Shaping a minibinder against an archaeal AP lyase

The starting design is a 64-residue minibinder that lays its first and third helices against a largely hydrophobic patch on the DNA-(apurinic or apyrimidinic site) lyase of Candidatus Nanohaloarchaea. The structures here are computed, and so is every effect on binding; none comes from an experiment.

Target sequence: MSQPTFSDAEKGLKINQRIKPDDLEKTRDWFVENIKGLGMKGGSHFLRNIGYGNRFAILSSHTVSVLHELDVLKFSEPPKNRKEYLEAEKKVQAFSDEIGIGIQALDLILWSYRTEKVFK

Starting binder: QNRERLELFKRILRGVLRRLERLGDDSPVVRATIAMSRRALETDNIEAVKEAIRMVASALMRHQ

Structure prediction before any mutation:
Amino acid sequence: MSQPTFSDAEKGLKINQRIKPDDLEKTRDWFVENIKGLGMKGGSHFLRNIGYGNRFAILSSHTVSVLHELDVLKFSEPPKNRKEYLEAEKKVQAFSDEIGIGIQALDLILWSYRTEKVFK
Amino acid sequence: QNRERLELFKRILRGVLRRLERLGDDSPVVRATIAMSRRALETDNIEAVKEAIRMVASALMRHQ
């Protein structure tokens, strides 16, 4: 008996019917719970790519390392579970709000900061 | 108290500004953004630095 994969979920679930725009956190949880191999980072990335989840952080090891260096996060390693992911995401959201930019623009800023630090 | 925060945002602004400068975009909007950012780096006004970050980020996003 096979379990659903990401490809199978796209074919059999009609992804737009599972998106609840008024509760994107629960929408992400549903995809994470129901698509084999999809974690919180992958679910966040997926929903942002199709136009939903403009407040979701994509907490890669690179991004987490930069955020730790900037004292936005207290951990330098990616979150290990949903609870840690949500806690870190709230701090990232607060940081983006402090600057006054969206999370996608923040990702670009963090990448630019890391790149320019290396060249120094 | 805010000195450390100001220096953090200035470090961020310097990085993103250098990225924007490397694009070689000579449009009036980008030139104004660069000038504003350079002025902000010379101040102790954290809100001016944050505004510059927002403008540089917006310009960089247009190039993606």

On binder helix 1, L8 and I12 rest on target L70, F9 meets F95, E98 and I99, and V16 lies against I109 and S112. On helix 3, I53 and R54 cover target I99, while A57, L60 and M61 sit along the helix bearing A105, L108 and I109. Salt bridges link binder R5 and K50 to target E98, and binder R22 to E116. Each mutant is compared with the parent, the best design up to that point.

What does I12V do? It comes out behind in the prediction. Binder V12 still touches target L70, but valine is a methyl group shorter than isoleucine and may fill the space less snugly.

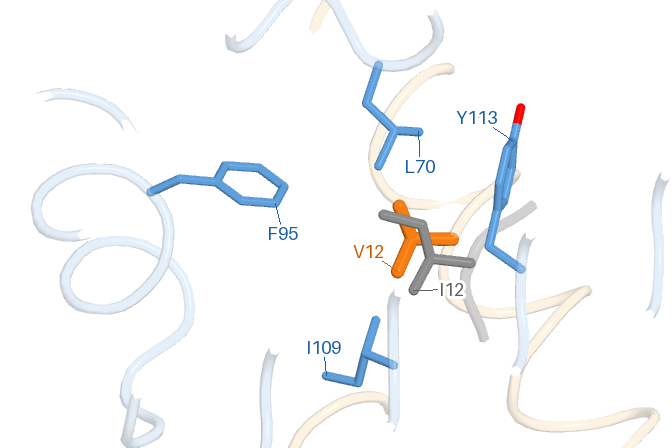
Binder swap I12V near target L70, F95, I109 and Y113, with the old side chain gray, the new one orange and target residues blue. Here and below, any dashes link polar atoms that lie close in one sampled model; only those that persist from model to model count as bonds in the text.

How about L8R, one turn earlier? This swap is expected to reduce affinity sharply. The arginine keeps the contact with target L70 and adds a salt bridge to D71. The contacts alone don't explain the loss, though a charge beside a greasy surface can be costly to strip of water.

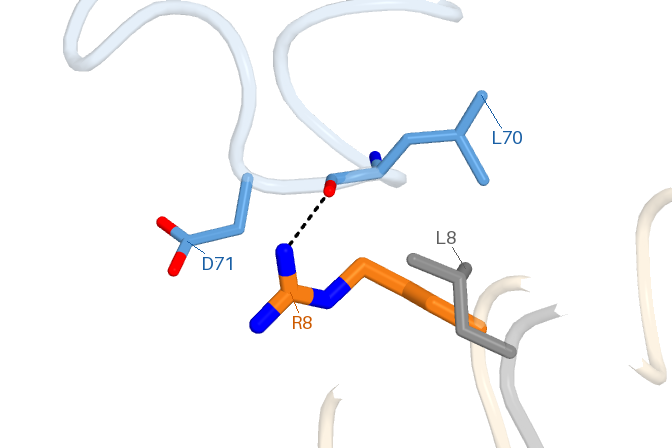
L8R beside target L70 and D71.

What happens with R11H, V16I and R22N together? The mutant falls far behind in the prediction. Binder H11 leans more fully on target Y113, but I16 keeps only I109, losing S112, and N22 gives up both the E116 salt bridge and F119. These losses may matter, but the swaps cannot be judged separately.

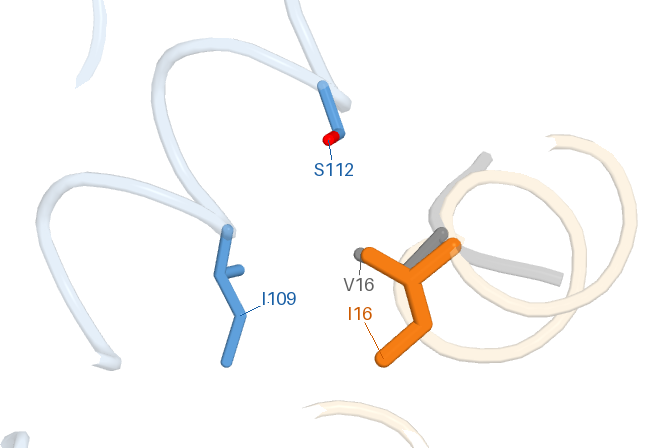
V16I with target I109 and S112.

And I12W with R54F and L60V? The prediction puts this mutant far behind, with no reliable pose to read contacts from. Tryptophan may crowd the space by target L70, phenylalanine lacks the side-chain donors of R54, which hydrogen-bonded to the I99 backbone, and valine has less reach toward L108. Any of these could contribute.

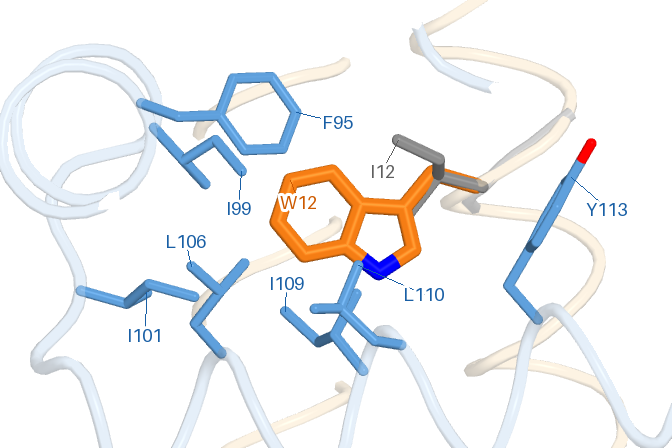
I12W, with the mutant laid onto the parent's pose, among target F95, I99, I101, L106, I109, L110 and Y113.

Where do V16A, R18S and R19A lead? They are expected to enhance affinity, and this mutant becomes the parent. Binder A16 only grazes target I109 and S112, S18 lets go of E116, and A19 hardly reaches S112. The thinner contacts don't explain the gain. Perhaps smaller side chains let helix 1 settle more comfortably, but no single swap can take the credit.

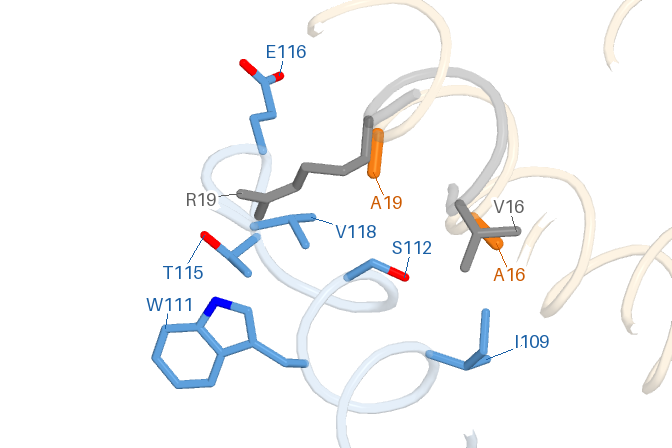
R19A and V16A facing target I109, W111, S112, T115, E116 and V118.

How does this parent take F9L, I12V and M55P? The combination comes out behind in the prediction. Binder L9 holds target F95 and I99 but loses E98, while V12 keeps L70 and F95. Position 55 has no lasting target contact either way, yet proline can distort a helix, which may be why A57 slips off I109 and M61 off L108.

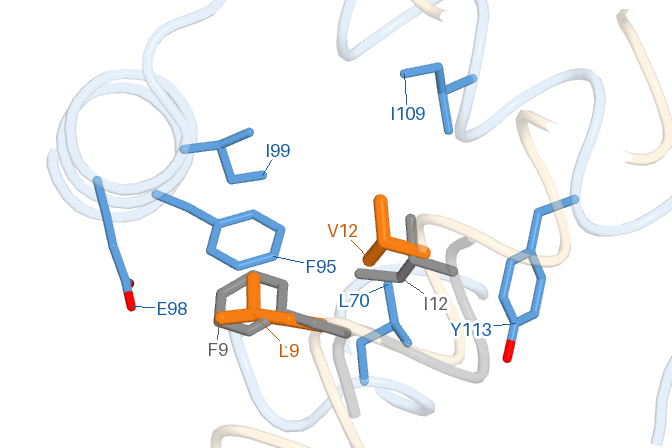
I12V and F9L near target L70, F95, E98, I99, I109 and Y113.

What about I12V alone on this parent? The prediction is about level, so the parent stays. Binder V12 keeps target L70 and loses F95, which L8 picks up, and A16 replaces A57 against I109. Neighbors may be compensating for a swap that was costly in the starting design.

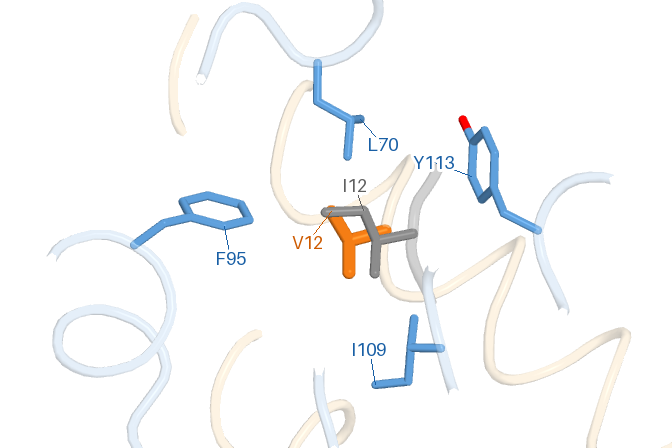
I12V with target L70, F95, I109 and Y113.

How do L8I, G15Q and K50R fare? A large drop in affinity is expected. Binder Q15 reaches target I109 and Y113 and hydrogen-bonds to S112, whose surface the glycine only brushed. However, I8 moves from L70 to F95, and R50 trades the E98 salt bridge for a hydrogen bond to that residue's backbone. New hydrogen bonds do not guarantee a better interface.

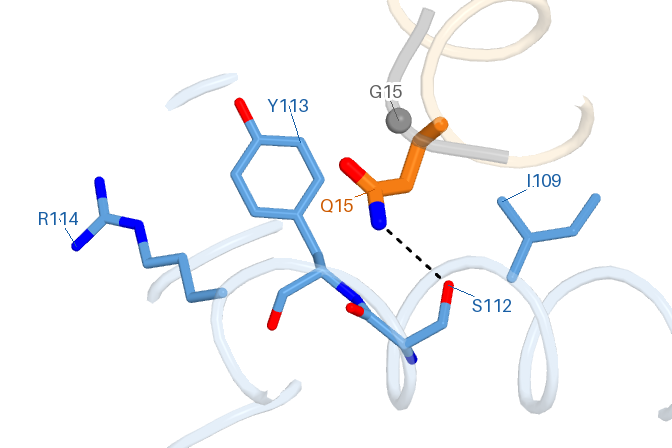
G15Q beside target I109, S112, Y113 and R114.

What does L8R do in this setting? It leaves predicted affinity essentially unchanged and is not kept. Binder R8 lies against target L70 and hydrogen-bonds to its backbone, with no D71 salt bridge this time. Given the earlier large loss, the cost of arginine here seems to depend on the rest of the helix.

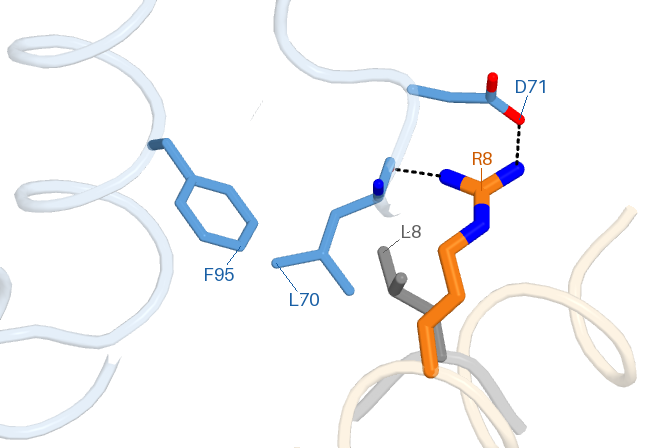
L8R near target L70, D71 and F95.

And F9L by itself? This swap is expected to reduce affinity. Leucine still meets target F95 and I99 but no longer E98, and binder R5 moves onto F95. The broad aromatic ring probably covers this patch better, and its removal could account for the setback when F9L came with I12V and M55P.

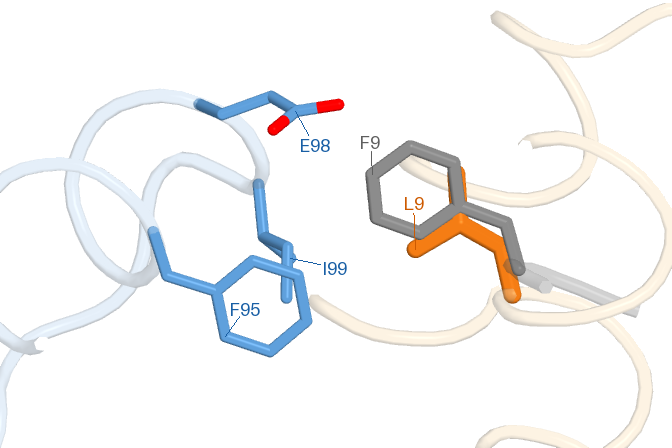
F9L against target F95, E98 and I99.

What follows from R54P? It lands far behind in the prediction. Binder R54 hydrogen-bonded to the target I99 backbone and lay across I99, G100 and I101, whereas proline touches only I101. Farther off, F9 loses F95, I12 loses L70 and K50 loses its E98 salt bridge. Proline likely both removes an anchor and bends helix 3.

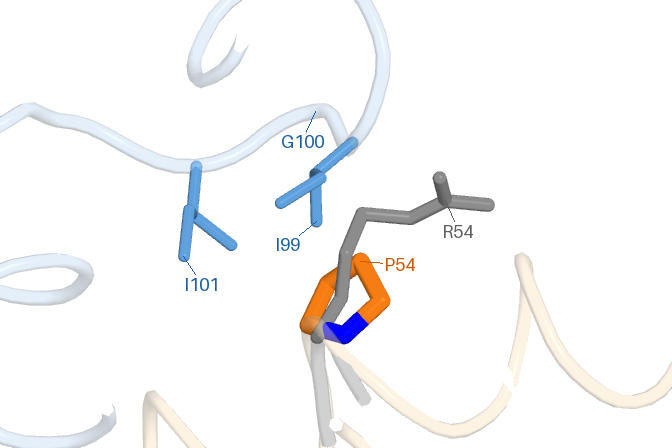
R54P by target I99, G100 and I101.

What of A16G, R22F and I53L? Together they are expected to reduce affinity greatly. Binder G16 just skims target I109, L53 stays on I99, and position 22, already out of steady contact in this parent, gains nothing from phenylalanine. A57 shifts from I109 to I101 and M61 leaves L108. Glycine may loosen helix 1, or leucine may reposition helix 3.

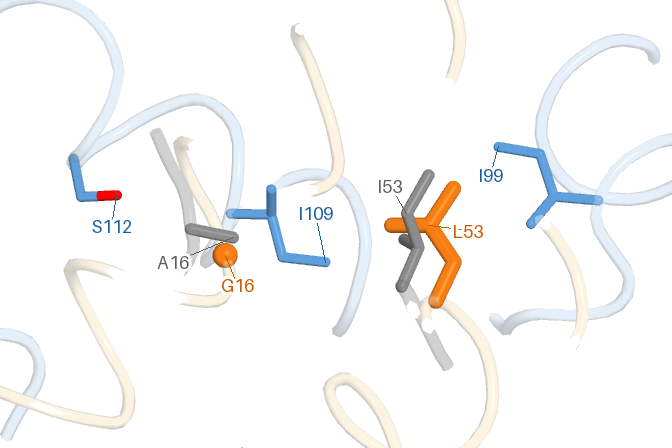
I53L and A16G with target I99, I109 and S112.

How does the trio L8I, A19E and M61R do? It trails far behind in the prediction. Binder I8 again exchanges target L70 for F95, and E19 settles on S112. R61 keeps A105 and L108 but loses Q104, placing a charge by nonpolar residues that plausibly suit methionine better. Both mutants carrying L8I fare poorly, though neither isolates it.

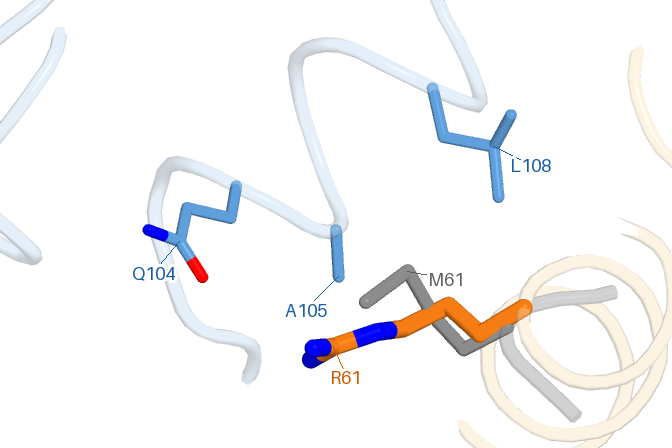
M61R near target Q104, A105 and L108.

And L8V with H63Y and Q64G? Predicted affinity drops steeply. Binder V8 still touches target L70, position 63 stays clear of the target, and G64 gives up L108. That lost contact could be responsible, as could valine's shorter reach and weaker taste for helices.

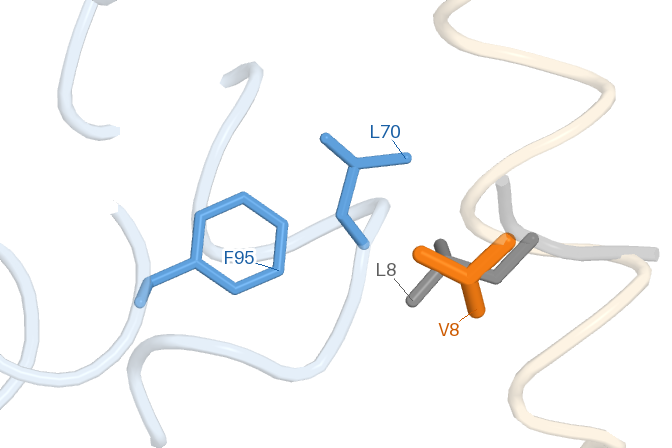
L8V with target L70 and F95.

Does H63N change anything? It comes out about even in the prediction, and the parent is retained. Neither histidine nor asparagine holds a steady target contact from this end of helix 3, which fits the lack of effect.

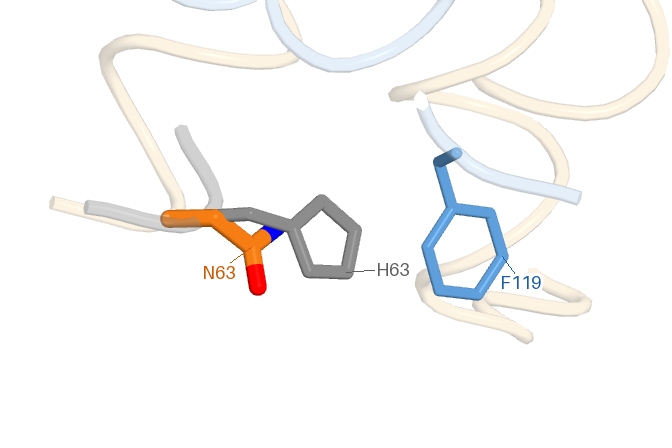
H63N with target F119.

What does G15M do? It comes out ahead in the prediction and becomes the parent. Where glycine hardly touched target S112, methionine stretches across V66, L70 and Y113. Its flexible, nonpolar chain appears to fill a vacant hydrophobic space, and it also favors a helix more than glycine does. Binder R22 gains a hydrogen bond to the S112 backbone, L8 meets F95 and A16 meets I109. The gain comes even though R11 loses its hydrogen bond to Y113, I12 leaves L70 and K50 loses its salt bridge to E98.

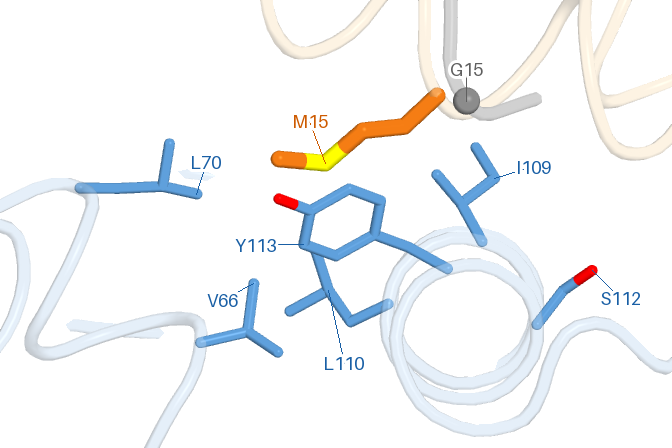
G15M among target V66, L70, I109, L110, S112 and Y113.

How do M15L, R22E and L60Q compare? They are expected to reduce affinity substantially. Binder L15 retains target Y113 but misses V66 and L70. E22 forfeits the S112 hydrogen bonds and the contacts with E116 and V118, and its charge may be repelled by E116. Q60 does rest on L108, which leucine only grazed. The blame cannot be divided among the swaps.

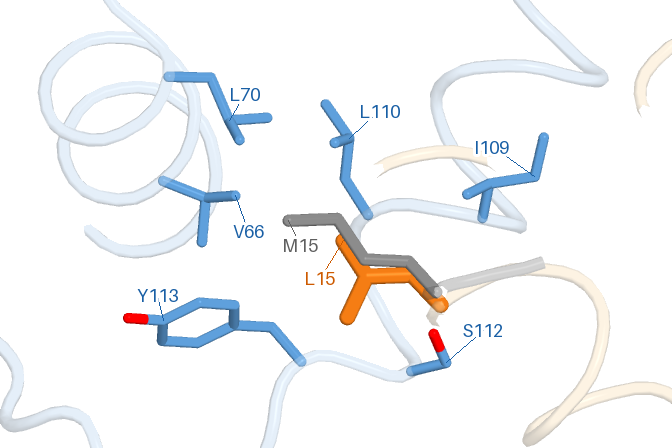
M15L with target V66, L70, I109, L110, S112 and Y113.

What about A16Y? The prediction places it far behind. Tyrosine adds target I101 to the I109 contact that alanine made, but binder L8 loses F95, M15 loses V66 and R22 loses a hydrogen bond to S112. The bulky ring probably wedges helix 1 away from its seat.

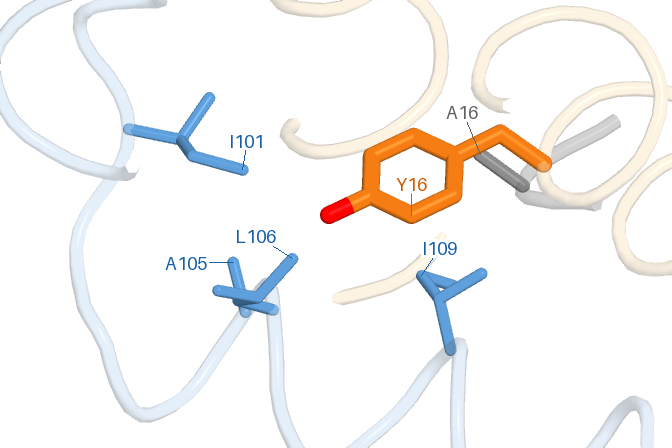
A16Y near target I101, A105, L106 and I109.

The best design overall carries G15M, V16A, R18S and R19A, and comes out far ahead of the start in the prediction, with a confidently modelled interface.

Final binder: QNRERLELFKRILRMALSALERLGDDSPVVRATIAMSRRALETDNIEAVKEAIRMVASALMRHQ

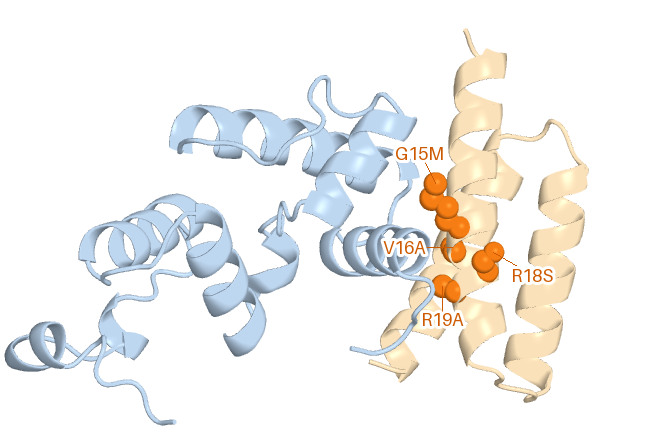
The final complex, with the target pale blue, the binder pale orange and side chains that differ from the start as orange spheres.

For this target, the predictions favor a nonpolar center on binder helix 1: aromatic F9 against target F95 and I99, L8 and I12 around L70 and F95, and a long, flexible M15 reaching V66, L70 and Y113. Facing target I109, position 16 seems best kept small, with alanine; the smaller S18 and A19 are supported only in combination with it. On helix 3, the favored design keeps I53 and A57 by target I101, R54 bonded to the I99 backbone, and M61 by Q104 and A105. At the edges, binder R5 and K50 meet target E98, R22 bonds to S112, and Q64 rests on L108.

The predictions argue against a bulky ring at binder position 16, proline at 54 and shrinking F9 to leucine. Arginine at 8 and valine at 12 are neutral at best, and asparagine at 63 makes little difference. Extra contacts appear to pay off only when the binder can make them while keeping both helices comfortably seated.